Scientist: The target is a PTS EIIA type-1 domain-containing protein.

Target sequence: MGLFDLFSGRGGVCVLSPAAGEALPLSSCSDPVFAQGMMGRGVVLLPSEGRLCSPVDGSVEVVFDTLHAIGIRSDSGLDVMLHVGIDTVELNAAPFVAHVRVGDRVRAGQPLLDADLDAIRKAGKSTETVVTVTDADERQVSDFASGSLRRGDVLFSVR

Starting binder sequence: SIDEEKEEEVLKKLEEIAKSGPEGARRLAPLVEYYRETKNLNVLYILLFFLIRYEKKAKKKKKKK

Backbone model:
Amino acid sequence: MGLFDLFSGRGGVCVLSPAAGEALPLSSCSDPVFAQGMMGRGVVLLPSEGRLCSPVDGSVEVVFDTLHAIGIRSDSGLDVMLHVGIDTVELNAAPFVAHVRVGDRVRAGQPLLDADLDAIRKAGKSTETVVTVTDADERQVSDFASGSLRRGDVLFSVR
Amino acid sequence: SIDEEKEEEVLKKLEEIAKSGPEGARRLAPLVEYYRETKNLNVLYILLFFLIRYEKKAKKKKKKK
């Protein structure tokens, strides 16, 4: 990887924020499975908006009927997970509207899912949104964002 | 959501993958153990996420052969 990819924010190895919000260290996630890196490395986002867009160019490989998590195989070969909220599987799809299905091609910035953040909070669930690369044990993940982000800002990079 | 019968099938598949699968599957073992101890529904769906990704990679490998 060259220095250019780090400055451009458009390299095939950047993972983009799916929404505006606040980026926090993954280790601060309230769910220990995510905080301990069992689903790979990445960032937790506290989103300020409910429209979640693809962090990468790729193809959709996982969409549960509960709609709380989406898996994307990036064109660069990364297994990206977007997990919206903590324990939100228990809401049985109620706060979510999906815009994609398994097999769809997606571009970075393309809407994947609408999440009703107020409904999640009213149900007593955290809106912490986890973005990781699940197959990155062999890879170096870096450039973790922290603080305020806009949708499409670099969330982290994969070497 | 997943029913109890399919849950058992998922757990047995993941245990077998963790035992006899490729090196990268070894981390499934502690995660399956964690689920068996806690019965946390979110962990079950994390395991399903792995299983689906694993099976898709296996199918692509067979088609390329």

All structures and effects on binding here are computed, not measured, and reflect how a structure prediction model judges the interface.

What happens with L41A and L48F, both in the binder's third helix?

Colleague: The pair is a predicted loss, so the starting design remains the reference. Leu41 rests against the target's Val89, which alanine hardly reaches, while position 48 meets target Phe64 either way. The shorter side chain may be responsible, but neither substitution is isolated.

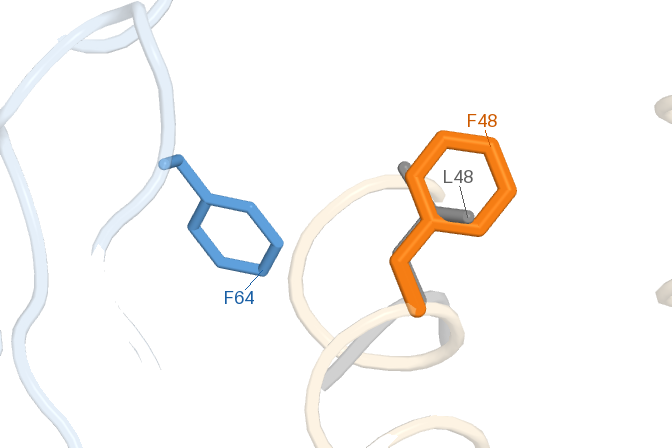
L48F beside target Phe64, with the old side chain gray, the new one orange and target residues blue. Only one of the repeated predictions is pictured each time, with dashes for its possible hydrogen bonds; only those that persist from model to model count as bonds in the text.

Scientist: What about F49Q with K60F, further along that helix?

Colleague: That is expected to be a much weaker binder, and it cannot be placed reliably on the target. In the reference, Phe49 sits among the target's Met39, Val62, Phe64, Gly71 and Met81, and Lys60 forms a salt bridge with target Glu61. Polar glutamine probably suits that greasy patch poorly, and phenylalanine cannot pair charges.

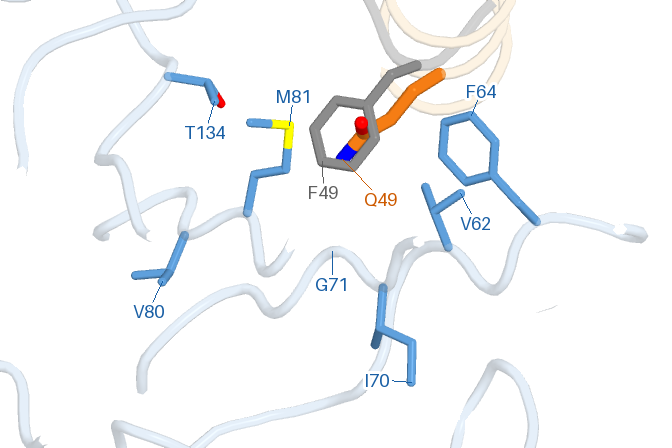
F49Q among target residues including Val62, Phe64 and Met81.

Scientist: And F49Q with L41P?

Colleague: Again a large predicted loss, with no dependable binding position. The shared glutamine is a suspect, although proline could also distort the third helix where Leu41 meets the target's Val89.

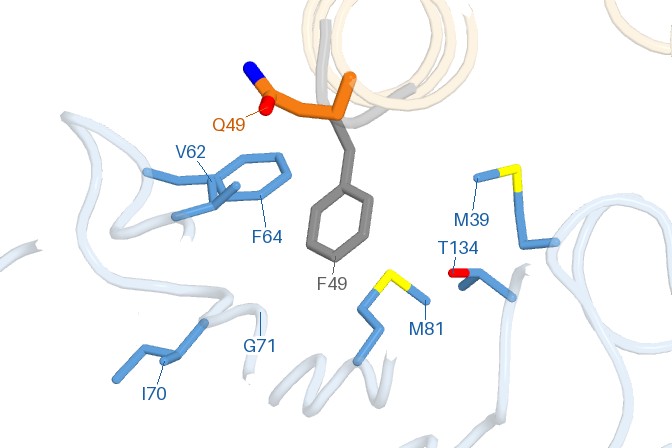
F49Q with the target's Met39, Val62, Phe64 and Met81.

Scientist: What does S1K do at the binder's N-terminus?

Colleague: Predicted binding is essentially unchanged. Serine has no stable partner, whereas lysine makes a salt bridge with target Asp65. The bridge from binder Lys60 to Glu61 disappears, perhaps cancelling any benefit.

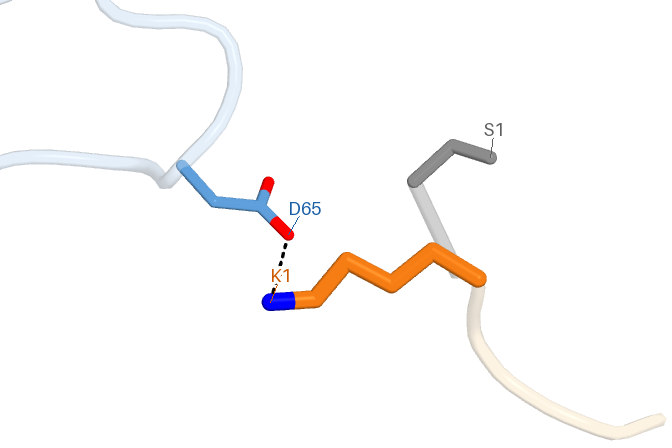
S1K next to target Asp65.

Scientist: How does I46V fare in the third helix?

Colleague: It is expected to be a weaker binder. Isoleucine touches the target's Val33, Phe34 and Met39; valine, one carbon smaller, misses Val33, and binder Leu31 loses that contact too. This hydrophobic patch seems to need more bulk than valine offers.

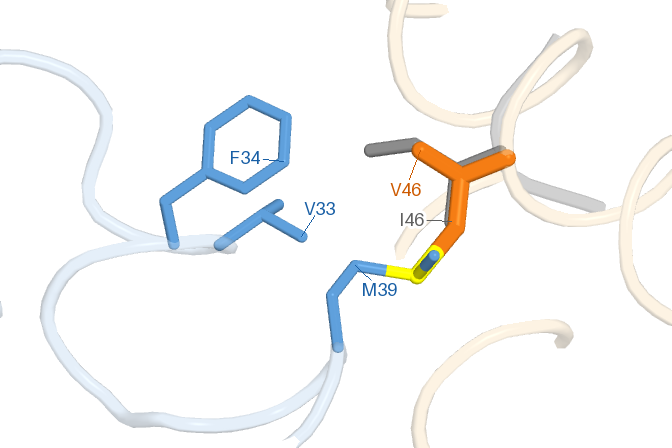
I46V facing target Val33, Phe34 and Met39.

Scientist: And N42L, a turn earlier?

Colleague: A large predicted loss, leaving the binder's placement uncertain. Asn42 hydrogen bonds to the target's Asp87. Leucine is similar in size but cannot make that bond, which suggests that polarity matters beside this carboxylate.

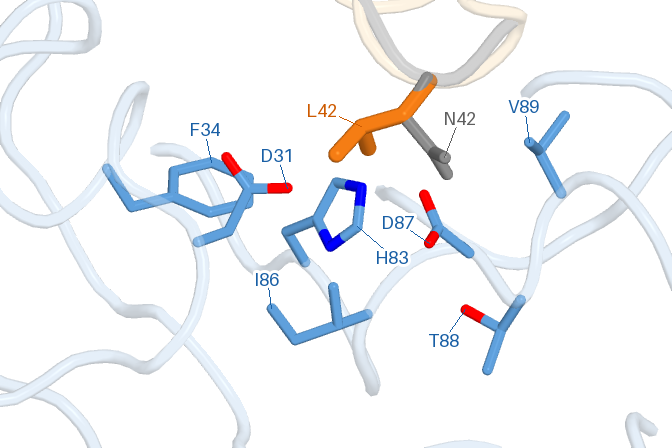
N42L near target His83, Asp87 and Val89.

Scientist: Suppose the step combines I46M and R53L, both in the third helix.

Colleague: That gives a predicted gain and becomes the reference. Met46 keeps the contacts with target Val33, Phe34 and Met39. Leu53 gives up arginine's salt bridges to target Glu61 and Asp79, but lies against both and Val62, while its backbone hydrogen bonds to target Arg73. Nonpolar packing may serve as well as charge pairing here, though neither substitution can take sole credit.

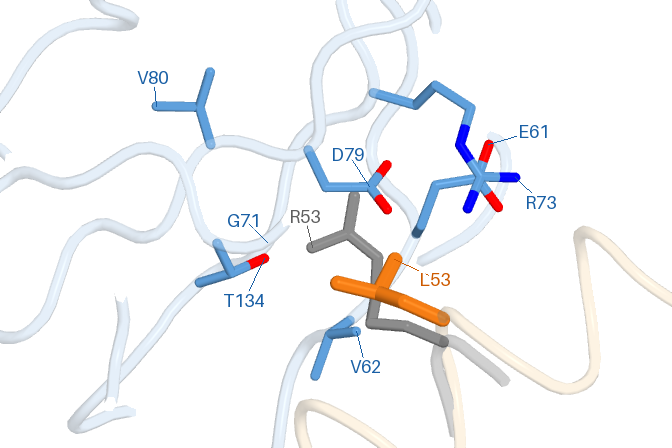
R53L amid target Glu61, Val62, Arg73 and Asp79.

Scientist: From there, what does L31M do in the second helix?

Colleague: The prediction hardly moves. Methionine retains leucine's contacts with target Val33 and Met38 and also reaches Met39, without evident benefit. Leu31 stays.

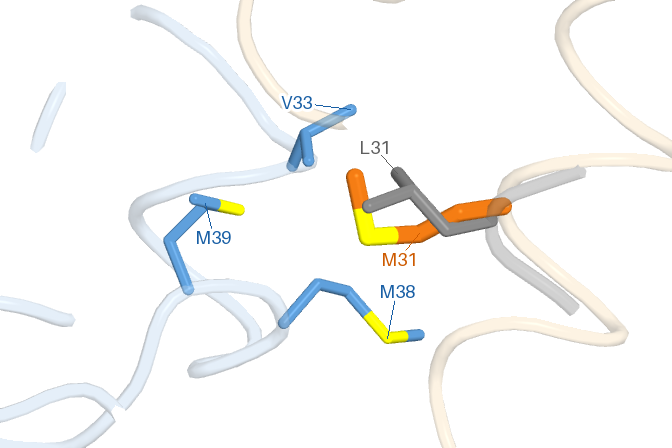
L31M against target Val33, Met38 and Met39.

Scientist: What about F50T in the third helix?

Colleague: It is expected to bind about as well. Phe50 only grazes target Thr134, and threonine just brushes target Met39, so the ring appears to contribute little. The reference is unchanged.

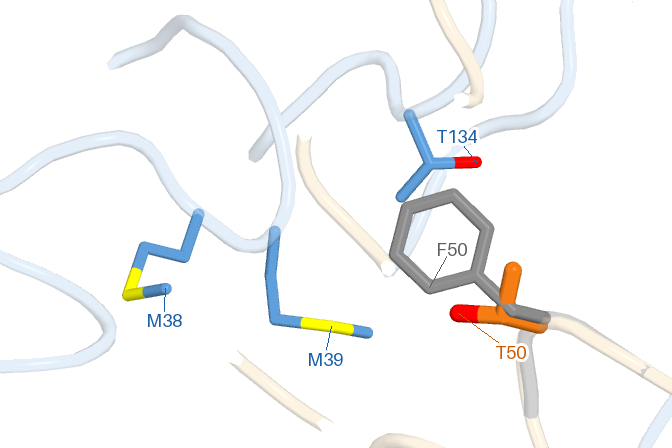
F50T near target Met38, Met39 and Thr134.

Scientist: And Y45T in the same helix?

Colleague: That brings a large predicted loss. Tyrosine spans the target's Phe64, His68 and Val89. Threonine keeps the first two and hydrogen bonds to His68, but loses Val89, and other contacts shift. The added bond apparently cannot replace the ring's broad surface.

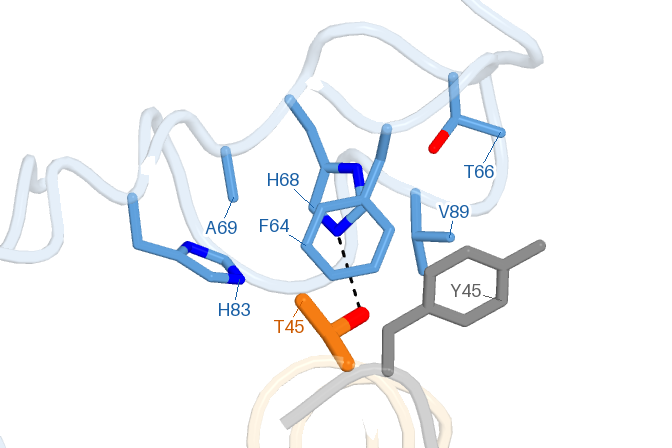
Y45T with target Phe64, His68 and Val89.

Scientist: What if L31N comes with L53R, restoring the arginine?

Colleague: A much weaker binder is expected. Arg53 recovers its salt bridges to target Glu61 and Asp79, but Asn31 loses target Val33, and binder Arg27 lets go of target Gly37 and Met38. A polar residue on that hydrophobic patch may unsettle the second helix, though the reversal could contribute too.

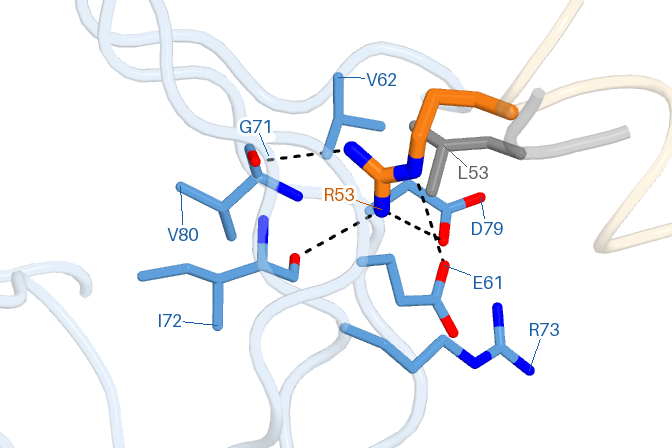
L53R beside target Glu61, Val62, Arg73 and Asp79.

Scientist: How does M46L compare with the reference?

Colleague: Predicted binding is similar, and Met46 stays. Leucine holds target Phe34 and Met39 but misses Val33. Valine misses it too, so that contact alone is unlikely to explain valine's loss; side-chain volume may matter more.

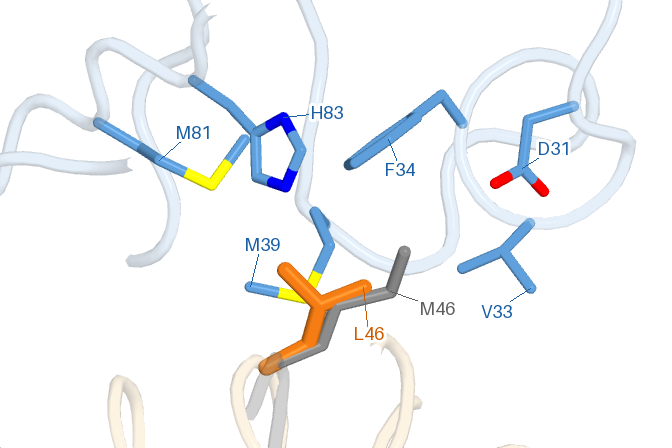
M46L facing target Val33, Phe34 and Met39.

Scientist: And F50L?

Colleague: Neither a gain nor a loss is predicted. Leucine sits more closely against target Met39 and Thr134, while binder Arg27 loses hydrogen bonds to the backbone of target Gly37 and Met38. As with threonine, position 50 looks tolerant.

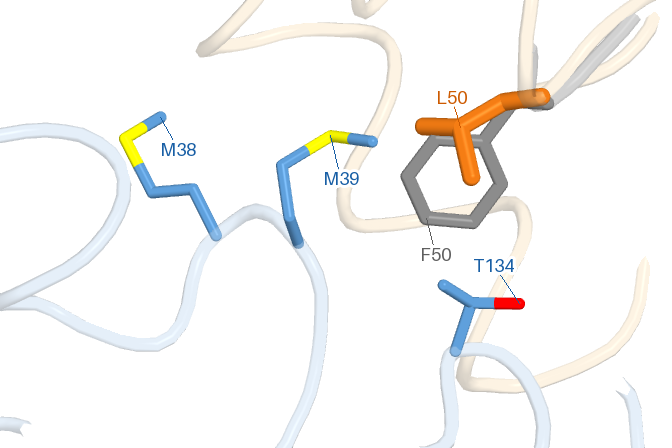
L50 and the original ring in F50L, near target Met38, Met39 and Thr134.

Scientist: What does L53I do?

Colleague: It leaves expected binding about level. Isoleucine keeps target Val62 and Asp79, but not the Glu61 contact or the backbone bond to Arg73. Either branched hydrophobic residue seems adequate, and leucine is retained.

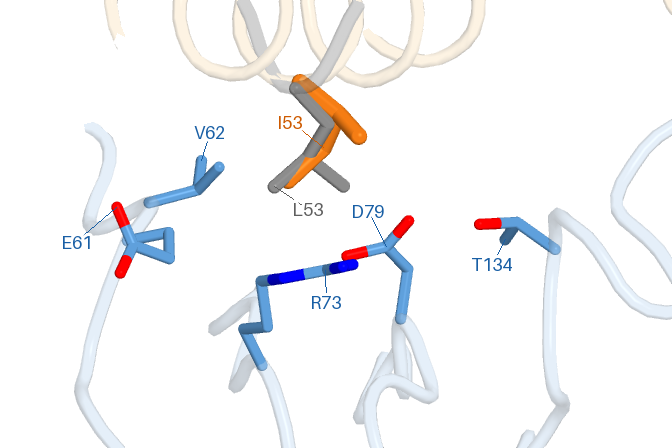
L53I among target Glu61, Val62, Arg73 and Asp79.

Scientist: What about N40Y, in the loop before the third helix?

Colleague: No real change is predicted, so it is not carried forward. Asn40 has no lasting target contact. Tyrosine leans on target Asp87 and hydrogen bonds to it, but binder Asn42 loses its packing there, so one contact may simply replace another.

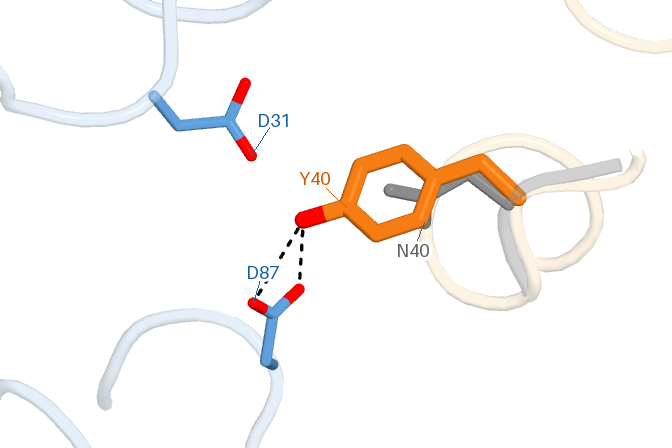
N40Y with target Asp31 and Asp87.

Scientist: And L48M in the third helix?

Colleague: That is expected to bind much like the reference, which keeps Leu48. Both side chains touch the target's Phe64, and they presumably offer its ring comparable hydrophobic cover.

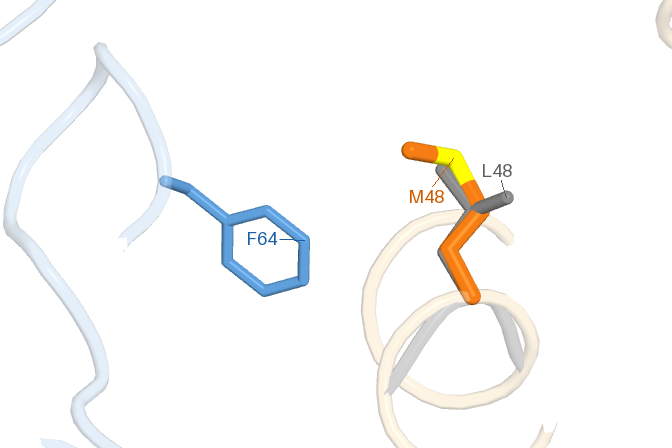
L48M alongside target Phe64.

Scientist: How does G24Y fare in the second helix?

Colleague: It is expected to be a stronger binder and becomes the reference. Glycine makes no consistent contact, whereas tyrosine lies against target Asp135 and its backbone hydrogen bonds to target Asp137. The ring probably extends the interface onto this target loop, and replacing flexible glycine may also steady the helix.

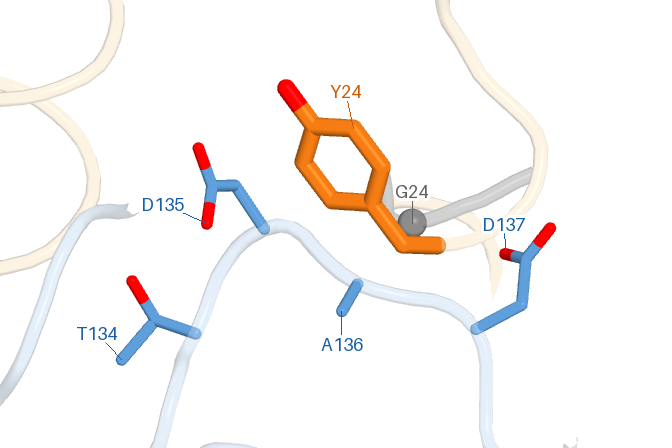
G24Y by target Thr134, Asp135, Ala136 and Asp137.

Scientist: On that design, what do M46L and F49H do together?

Colleague: Predicted binding holds roughly steady, and neither is kept. Leu46 again misses target Val33. Of phenylalanine's broad set of target partners, His49 retains only Val62 and Met81. Binder Asn42 switches a hydrogen bond from target Asp87 to His83, and Tyr24 reaches target Ala136. The contacts do not clearly explain why so much lost packing is tolerated.

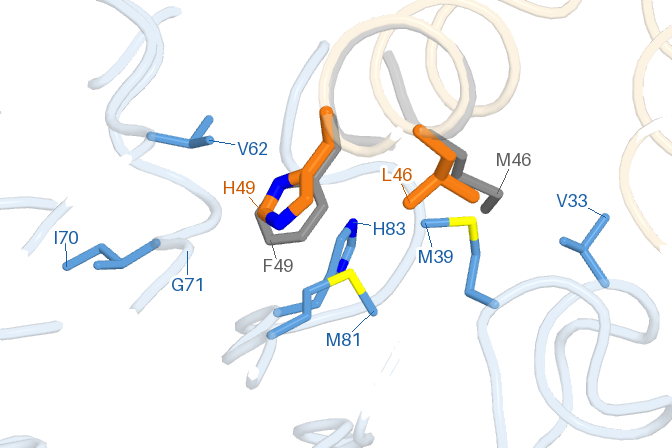
F49H and M46L with target Val33, Met39, Val62 and Met81.

Scientist: And F49H with P30M, a substitution in the second helix?

Colleague: This step is a large predicted loss. Position 30 touches target Met38 before and after. His49 keeps target Met39, Val62, Phe64 and Met81 but loses Ala69, Ile70 and Gly71, while binder Asn42 trades its bonds to target Asp87 and Glu90 for one to His83. Since histidine is tolerated alongside Leu46, the cause may be replacing proline or this particular combination.

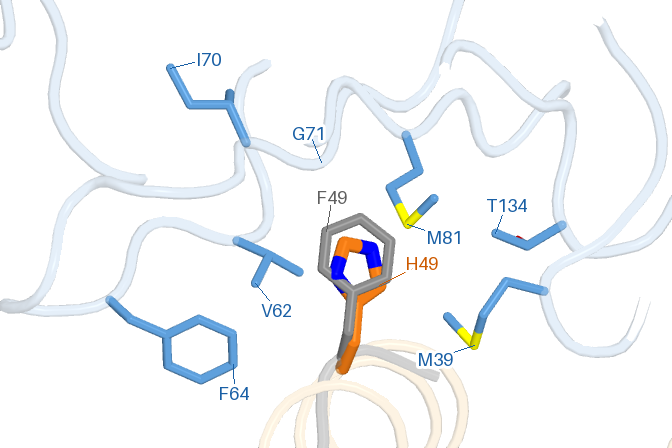
F49H surrounded by target Met39, Val62, Phe64 and Met81.

Scientist: Which design comes out best overall?

Colleague: The one carrying G24Y, I46M and R53L, a large predicted gain over the start.

Final binder sequence: SIDEEKEEEVLKKLEEIAKSGPEYARRLAPLVEYYRETKNLNVLYMLLFFLILYEKKAKKKKKKK

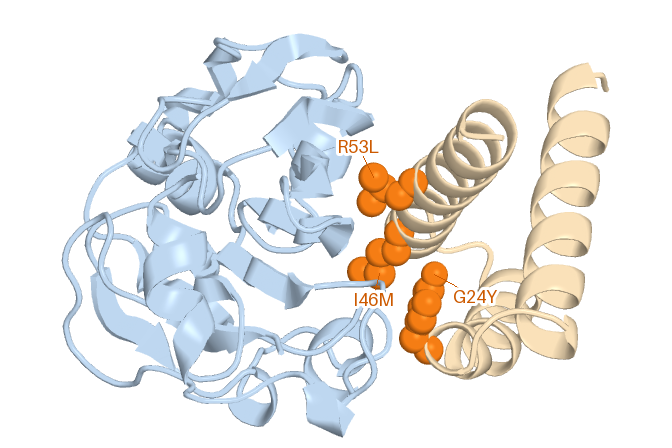
The whole final complex, with the target pale blue, the binder pale orange and side chains that differ from the start as orange spheres.

Scientist: So what does this target want from a binder?

Colleague: The predictions favor a hydrophobic face on the third helix: Phe49 in the target patch around Met39, Val62 and Met81, Tyr45 across Phe64, His68 and Val89, and methionine or leucine at 46 against Phe34 and Met39. Leucine or isoleucine suits position 53. On the second helix, they favor Tyr24 against target Asp135 and leucine or methionine at 31 over Val33 and Met38. Polar contacts complete the fit, with binder Asn42 bonding to Asp87 and binder Arg27 to the target's backbone.

Binder positions 1, 40 and 50 accept the substitutions tried without predicted benefit, as 48 does methionine. The predictions argue against leucine at 42, threonine at 45 and valine at 46. Glutamine at 49, asparagine at 31, methionine at 30 and alanine or proline at 41 also look best avoided, although that evidence comes only from paired substitutions.